The binder covered a patch of the target where an acidic helix lay beside a strand with exposed hydrophobic side chains, next to a loop carrying both greasy residues and more negative charge. The target was a bacterial fatty acid kinase subunit A-like middle domain-containing protein, possibly just one domain of it, and the binder was a 124-residue nanobody (VHH).

Target sequence: MIEYKFDTQLLIEGKNLSEDDINEYITKNIEGDCLLAVGDEELIKIHFHTNTPWKVVEYCASLGEIYDIVIENMERQANGLKG

Starting nanobody: QVQLVESGGGLVQAGGSLRLSCAASGFIGSIQFVAWFRRAPGKEREFVAAIHWNRDFTFYTDSVKGRFTISRDHAKNTVSLQMNSLRPEDTAVYYCAAKTPGYLSLKPEKYDYWGQGTRVTVSA

Predicted structure:
């Protein structure tokens, strides 16, 4: 029913960040849906639905300082549980 | 192959509300995101809000969070923007835009289909 369980959100603070590079990398390398990577060369917000949220965190951490990291299990939430 | 037609614009006093509608027709199976952009007098188009056509996923620019709500109706092939607590700085021509599959973007040049626009004027 829910194809991608984890709602994965975080901020990346860094230098020379590229929305296009990040969007292309995640699209090619991490399975998921509802991808958003928006911001400027110093701050980018990430939103992605995926079953492998650790891959998102690892990639983003390689680009800069990551924070405001929130990963919620939407399958649990759909069943009335804490995600 | 996709046509978008906006409606619902008009003149309203500050603090008032308007509901914009965007009717989609043609080969709508190819679109994944629908967004509202706006262009104030003398300015470039700016992103307002977007909604994923098939998933429960929306995104808003900071200046409209809590005041604007984007929604969709698959039965009518429409996307709506409910605009509450309107301010004079919300005065603009509002455009509906649609994007093929990929990722959500705030950049107008990433959107493949555009409507003609509907004018919203918010008086003090």

Every structure and binding effect here came from computation, not measurement. Numbering runs sequentially along each chain, without an antibody scheme.

At the start, the nanobody's CDR2 set Arg55 against target Glu3, Asp33 and Cys34, Phe57 against target Cys34 and His47, and Phe59 against target Leu36. In CDR3, Tyr103, Leu104 and Leu106 together covered target Asn23, Leu35, Leu36 and Val38, while Lys107 and Lys110 formed salt bridges with target Glu19 and Asp20, respectively. Framework Lys65 sat near the like charge of target Lys45.

Each round made one mutation in the best nanobody so far, called the reference.

## Round 1: p.Leu104Gly

Compared with the reference, the binder carrying p.Leu104Gly showed a large loss of predicted affinity. Leu104 in CDR3 had rested against target Leu36 and made a main-chain hydrogen bond to the backbone of target Leu35. With glycine, the nanobody could not be placed reliably on the target. Glycine can form the same bond in principle, so the likely causes were lost hydrophobic packing and a floppier backbone. Leucine stayed.

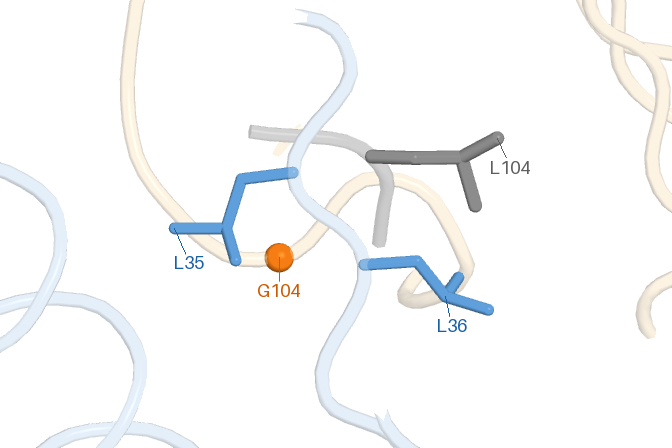
Close-up of p.Leu104Gly laid onto the earlier design's pose, with the old side chain in gray, the new residue in orange and target Leu35 and Leu36 in blue. Dashes in these pictures mark polar contacts in a single prediction; the text counts only contacts that most of the models share.

## Round 2: p.Lys99Thr

For predicted binding, p.Lys99Thr was beneficial. Neither residue at this CDR3 position kept a steady contact with the target, although binder Phe57 gained packing against target Leu36. A short, beta-branched threonine may have changed how the loop settled, but the contacts offered no direct explanation. This variant became the reference.

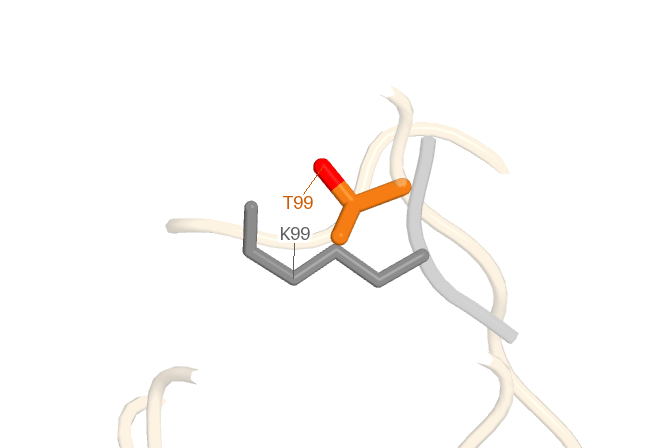
Close-up of p.Lys99Thr, with no target residue near enough to draw.

## Round 3: p.Phe33Leu

The thing to know about p.Phe33Leu is that it weakened the modelled interaction. Phe33 in CDR1 had grazed target Cys34 and Leu35, whereas leucine held no lasting contact. Elsewhere, binder Leu104 gained packing against target Cys34 and Leu35, and binder Leu106 against target Leu36, while binder Lys110 lost its salt bridge to target Asp20. The ring may have supported the neighboring loops more than its light contact suggested, and it was kept.

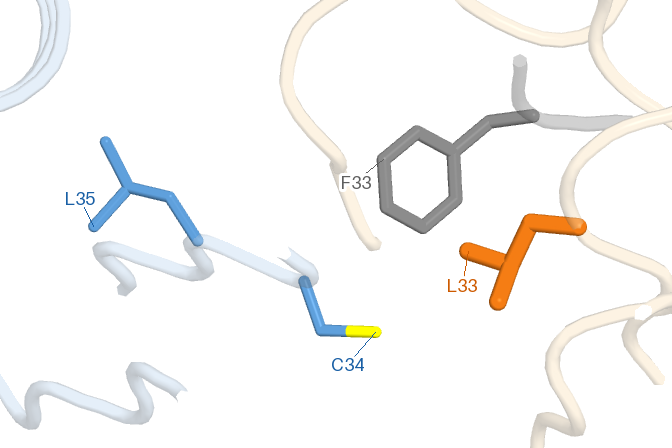
The p.Phe33Leu site with target Cys34 and Leu35.

## Round 4: p.Arg55Ser

Relative to the reference, the nanobody with p.Arg55Ser lost predicted affinity. Arg55 in CDR2 had formed salt bridges with target Glu3 and Asp33 while lying against Asp33 and Cys34. Serine, short and neutral, only brushed target Cys34. Leaving that acidic patch without a positive partner probably accounted for the loss, and the mutation was dropped.

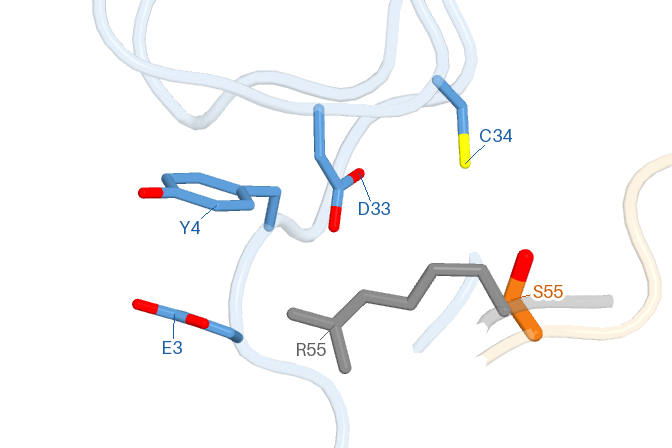
The p.Arg55Ser site with target Glu3, Tyr4, Asp33 and Cys34.

## Round 5: p.Gly102Arg

As far as computed binding went, p.Gly102Arg was essentially inconsequential. Gly102 in CDR3 had made glancing contact with target Leu35, and arginine did no more than skim target Gly32 and Leu35. There seemed to be room for a long side chain, but its charge found no partner. The reference kept glycine.

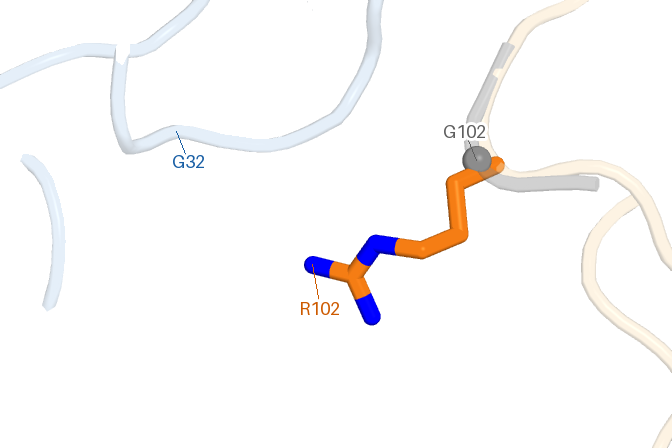
Close-up of p.Gly102Arg beside target Gly32.

## Round 6: p.Pro101Leu

The main point about p.Pro101Leu is that it strengthened the predicted interaction. This CDR3 position had no stable target contact before or after, but binder Lys107 now packed against target Glu19. Proline restricts the backbone, so replacing it may have let the loop sit more comfortably. Leu101 was carried forward alongside Thr99.

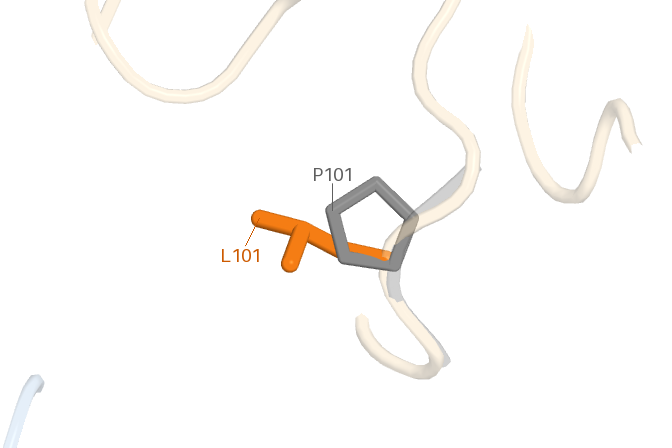
Close-up of p.Pro101Leu, with no target residue within drawing range.

## Round 7: p.Arg55Ala

Against the updated reference, the binder carrying p.Arg55Ala showed a drop in computed affinity. Alanine stayed in faint contact with target Asp33 and Cys34, but the salt bridges to target Glu3 and Asp33 were gone. A methyl group apparently could not stand in for arginine's reach and charge, so Arg55 remained.

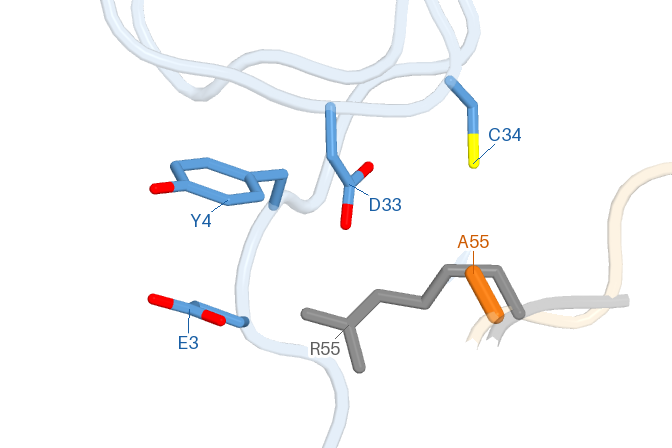
The p.Arg55Ala site with target Glu3, Tyr4, Asp33 and Cys34.

## Round 8: p.Leu106Tyr

For modelled binding, p.Leu106Tyr was very harmful. Leu106 in CDR3 had sat against target Val38. Tyrosine kept that contact and added packing and a hydrogen bond with target Glu19, while binder Lys107 lost its own packing on that glutamate.

The added contacts did not explain so large a loss. Possibly the rigid ring crowded a spot suited to leucine, or shielded the glutamate from water at a cost the hydrogen bond could not repay. Leucine was retained.

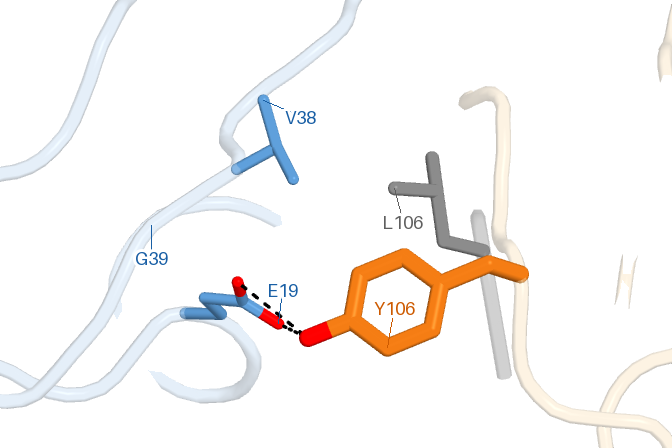
Close-up of p.Leu106Tyr with target Glu19, Val38 and Gly39.

## Round 9: p.Tyr103His

What p.Tyr103His did was greatly weaken the predicted interaction. Like tyrosine, histidine at this CDR3 position lay against target Asn23 and Leu35, though binder Lys107 stopped packing against target Glu19. Having the same neighbors need not mean fitting them equally well, and the smaller, more polar ring probably covered the target leucine less effectively. Tyr103 stayed.

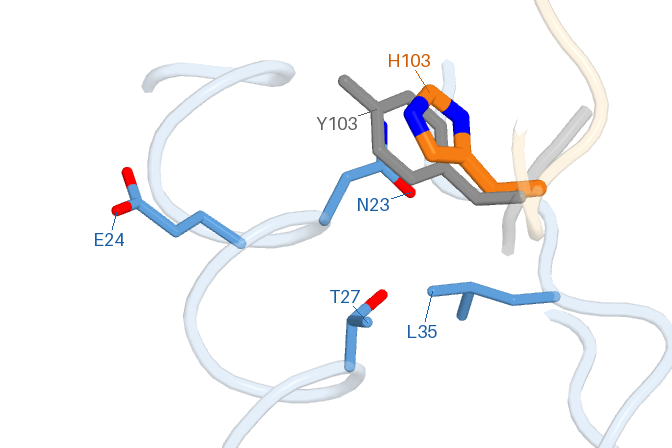
The p.Tyr103His site with target Asn23, Glu24, Thr27 and Leu35.

## Round 10: p.Arg55Ser

Compared with a reference that now included Leu101, the binder carrying p.Arg55Ser showed a steep loss of predicted affinity. Serine again traded the salt bridges with target Glu3 and Asp33 for a light touch on Cys34. This time binder Lys107 also lost its packing against target Glu19, which may have contributed to a larger penalty than in round 4. The reference was unchanged.

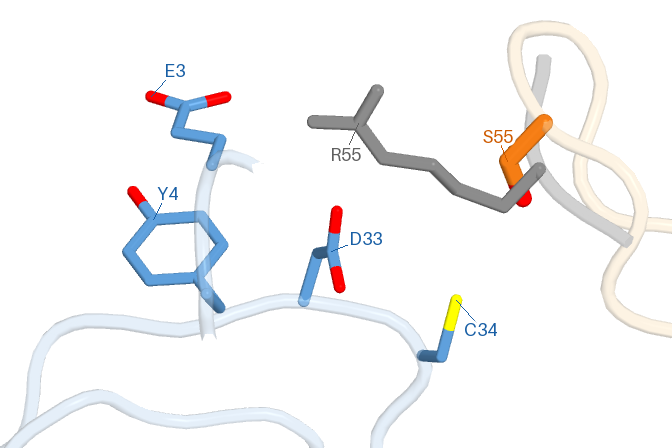
Close-up of p.Arg55Ser with target Glu3, Tyr4, Asp33 and Cys34.

## Round 11: p.Leu104Val

For computed binding, p.Leu104Val was harmful. Valine preserved the backbone hydrogen bond to target Leu35 and the packing against target Leu36, and binder Phe33 gained packing against target Cys34. However, binder Lys107 lost its packing and its salt bridge with target Glu19. Valine is shorter and branches closer to the backbone, so it may have shifted the rest of CDR3. Leucine was kept.

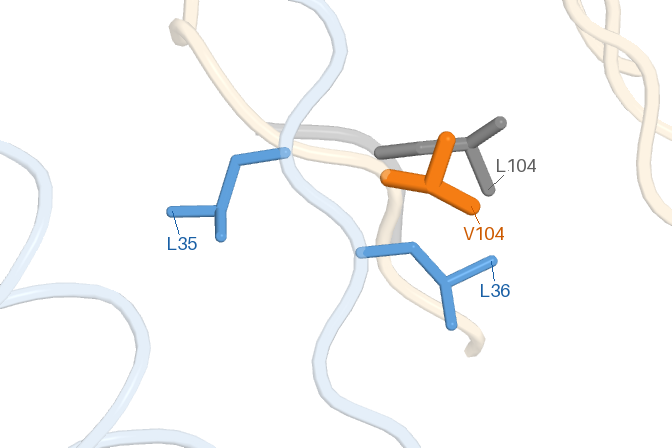
The p.Leu104Val site with target Leu35 and Leu36.

## Round 12: p.Arg55Val

The upshot of p.Arg55Val was a weaker modelled interaction. Valine did pack against target Cys34, but it could not pair with target Glu3 or Asp33, and binder Lys107 no longer packed against target Glu19. Hydrophobic contact alone thus seemed a poor substitute for a long, positive side chain. The mutation was discarded.

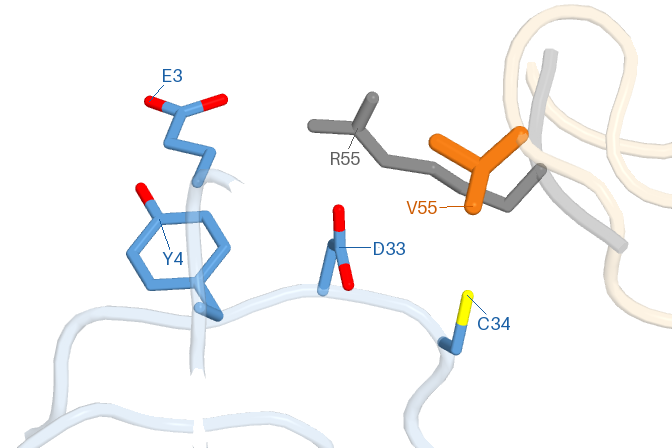
Close-up of p.Arg55Val with target Glu3, Tyr4, Asp33 and Cys34.

## Round 13: p.Phe33Leu

Set against the Leu101-containing reference, the nanobody with p.Phe33Leu showed reduced predicted affinity. The light contacts with target Cys34 and Leu35 disappeared as in round 3, this time without contact changes elsewhere. That pointed toward the missing aromatic ring as the shared cause, more than the salt bridge lost in the earlier round. Phe33 stayed.

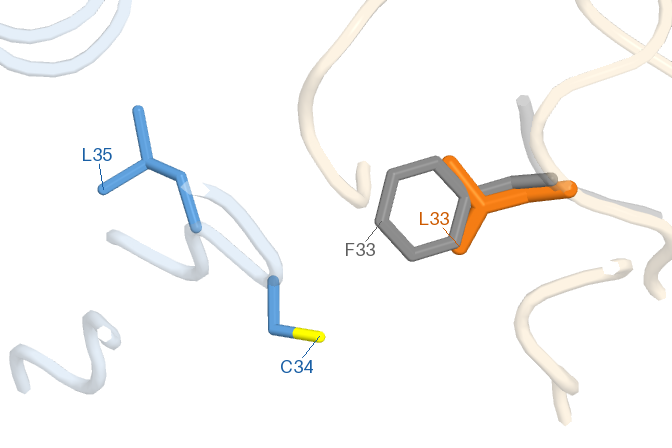
Close-up of p.Phe33Leu beside target Cys34 and Leu35.

## Round 14: p.Gly102Arg

For predicted binding, p.Gly102Arg was beneficial on this background. Where glycine had only grazed target Leu35, arginine grazed target Thr27 as well, still without a salt bridge. Such light contacts hardly explained the gain.

The only sequence difference from round 5 was leucine in place of proline at neighboring binder position 101, which may have let the arginine sit differently. A neutral mutation can be worth retesting once its neighbors change. Arg102 joined the reference.

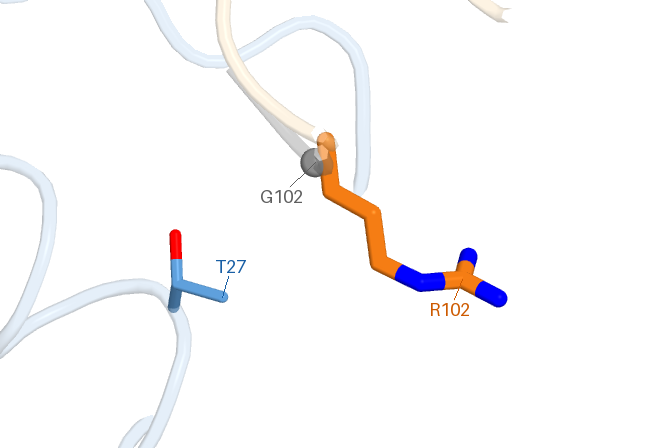
The p.Gly102Arg site with target Thr27.

## Round 15: p.Lys107Arg

The thing to know about p.Lys107Arg is that it left the computed interaction about where it was. In the reference, Lys107 of CDR3 lay against target Glu19 and formed salt bridges with Glu19 and Asp20. Arginine kept only the bridge to target Asp20. A positive charge near this acidic helix may have mattered more than its exact pairing. Lysine remained.

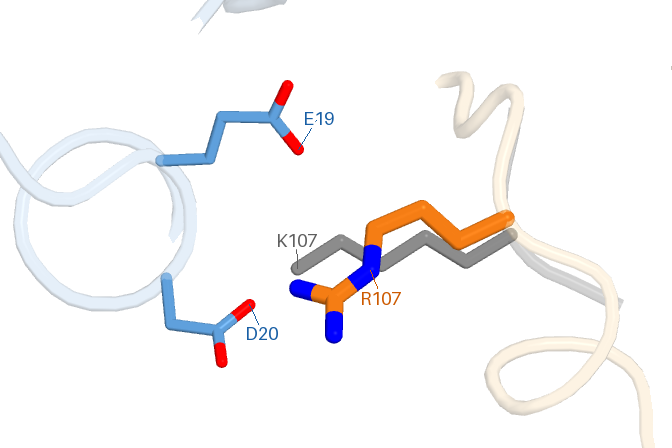
Close-up of p.Lys107Arg with target Glu19 and Asp20.

## Round 16: p.Phe59Leu

Compared with the reference, the binder carrying p.Phe59Leu showed no real change in predicted affinity. Leucine at this CDR2 position packed against target Leu36 as phenylalanine had, although binder Phe57 lost its contact with that residue. Hydrophobic bulk seemed sufficient here without an aromatic ring. With nothing gained, Phe59 was kept.

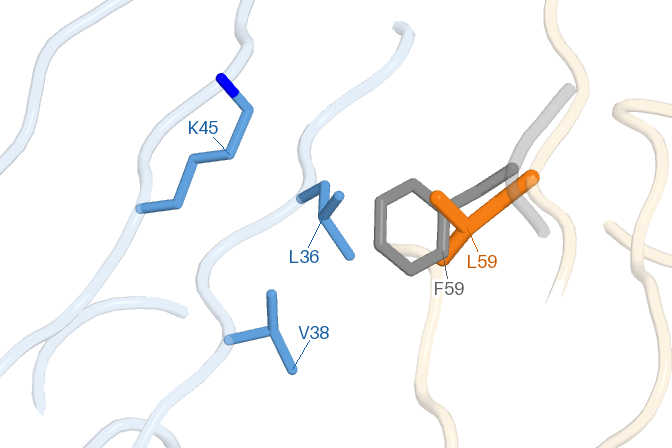
The p.Phe59Leu site with target Leu36, Val38 and Lys45.

## Round 17: p.Tyr103Ser

For modelled binding, p.Tyr103Ser was severely harmful. Tyrosine had covered target Asn23 and Leu35, and the serine variant gave no dependable binding arrangement from which to read contacts. Serine keeps a hydroxyl but lacks the ring, which suggested that tyrosine's broad surface and reach helped seat CDR3. The mutation was dropped.

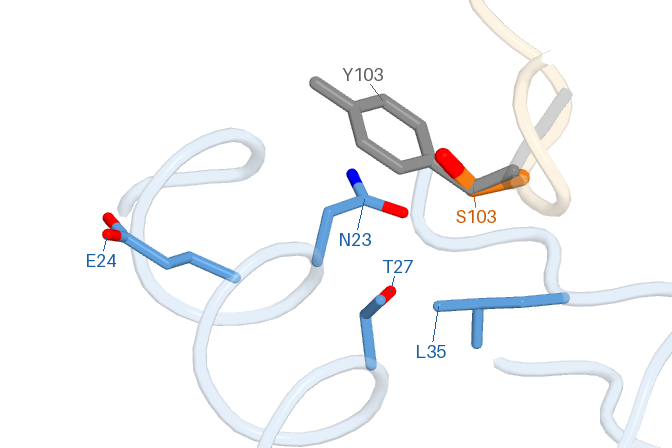
Close-up of p.Tyr103Ser with target Asn23, Glu24, Thr27 and Leu35.

## Round 18: p.Arg55Ser

The effect of p.Arg55Ser, now made alongside Arg102, was to weaken the predicted interaction. The salt bridges to target Glu3 and Asp33 vanished, leaving marginal contact with target Cys34. The extra arginine in CDR3 did not make Arg55 dispensable, presumably because the charge had to sit beside those particular acids. The reference stood.

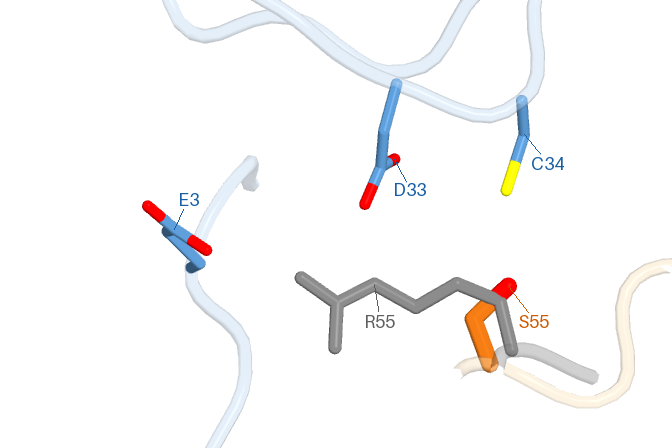
The p.Arg55Ser site with target Glu3, Asp33 and Cys34.

## Round 19: p.Tyr103Arg

Relative to the reference, the binder carrying p.Tyr103Arg showed a large loss of computed affinity. Tyrosine had rested on target Asn23 and Leu35, but with arginine the complex was too uncertain to interpret. Size alone was apparently not enough, as a flexible, charged chain is a poor mimic of an aromatic ring lying on a leucine. Tyr103 was retained.

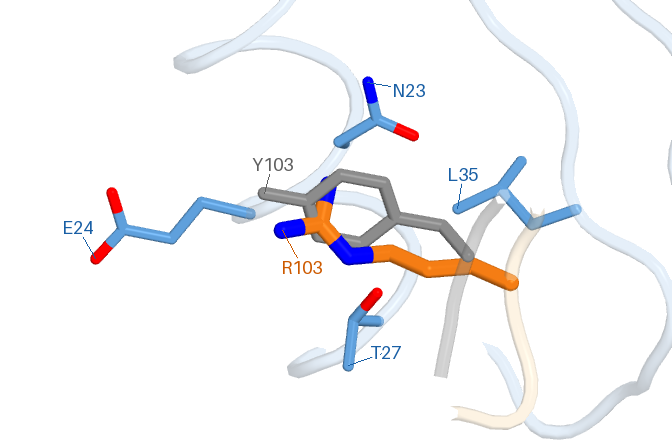
Close-up of p.Tyr103Arg with target Asn23, Glu24, Thr27 and Leu35.

## The resulting design and its lessons

The best design was the reference from round 14, combining p.Lys99Thr, p.Pro101Leu and p.Gly102Arg. It was predicted to bind far better than the starting nanobody, with a confidently modelled interface in which binder His52 also lay against target Cys34.

Final sequence: QVQLVESGGGLVQAGGSLRLSCAASGFIGSIQFVAWFRRAPGKEREFVAAIHWNRDFTFYTDSVKGRFTISRDHAKNTVSLQMNSLRPEDTAVYYCAATTLRYLSLKPEKYDYWGQGTRVTVSA

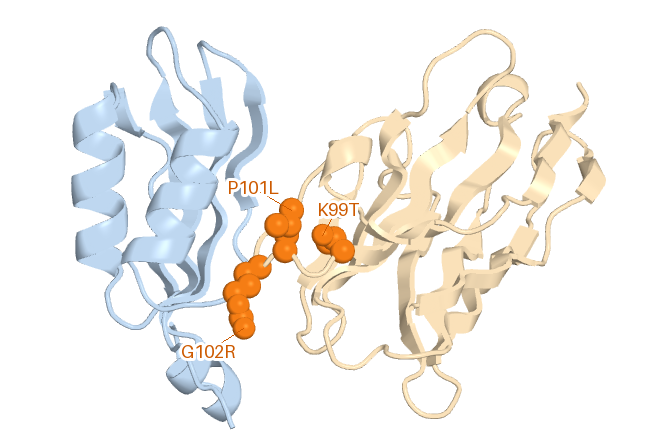
The whole final complex, with the target in pale blue, the binder in pale orange and the side chains that differ from the start as orange spheres.

The predictions favored a closely fitted hydrophobic center, with binder Tyr103 over target Asn23 and Leu35, binder Leu104 on target Leu36 with its backbone bonded to Leu35, and binder Leu106 on target Val38. Binder Phe57 and Phe59 extended that cover, and leucine served about equally well at 59. At binder position 33, phenylalanine was preferred to leucine despite its light contact.

Around that center, the models favored positive side chains that reached the target's acids. Binder Arg55 paired with target Glu3 and Asp33, and either lysine or arginine at binder position 107 suited the acidic helix. Binder Lys110 paired with target Asp20, although, like His52 and Phe57, it was never mutated.

The predicted gains all came from CDR3 positions with little or no target contact: threonine at 99, leucine at 101 and, once that leucine was present, arginine at 102. The changes to avoid in the binder, according to the predictions, were putting a small neutral residue at 55, replacing Tyr103 with histidine, serine or arginine, shortening Leu104, and enlarging Leu106 to tyrosine.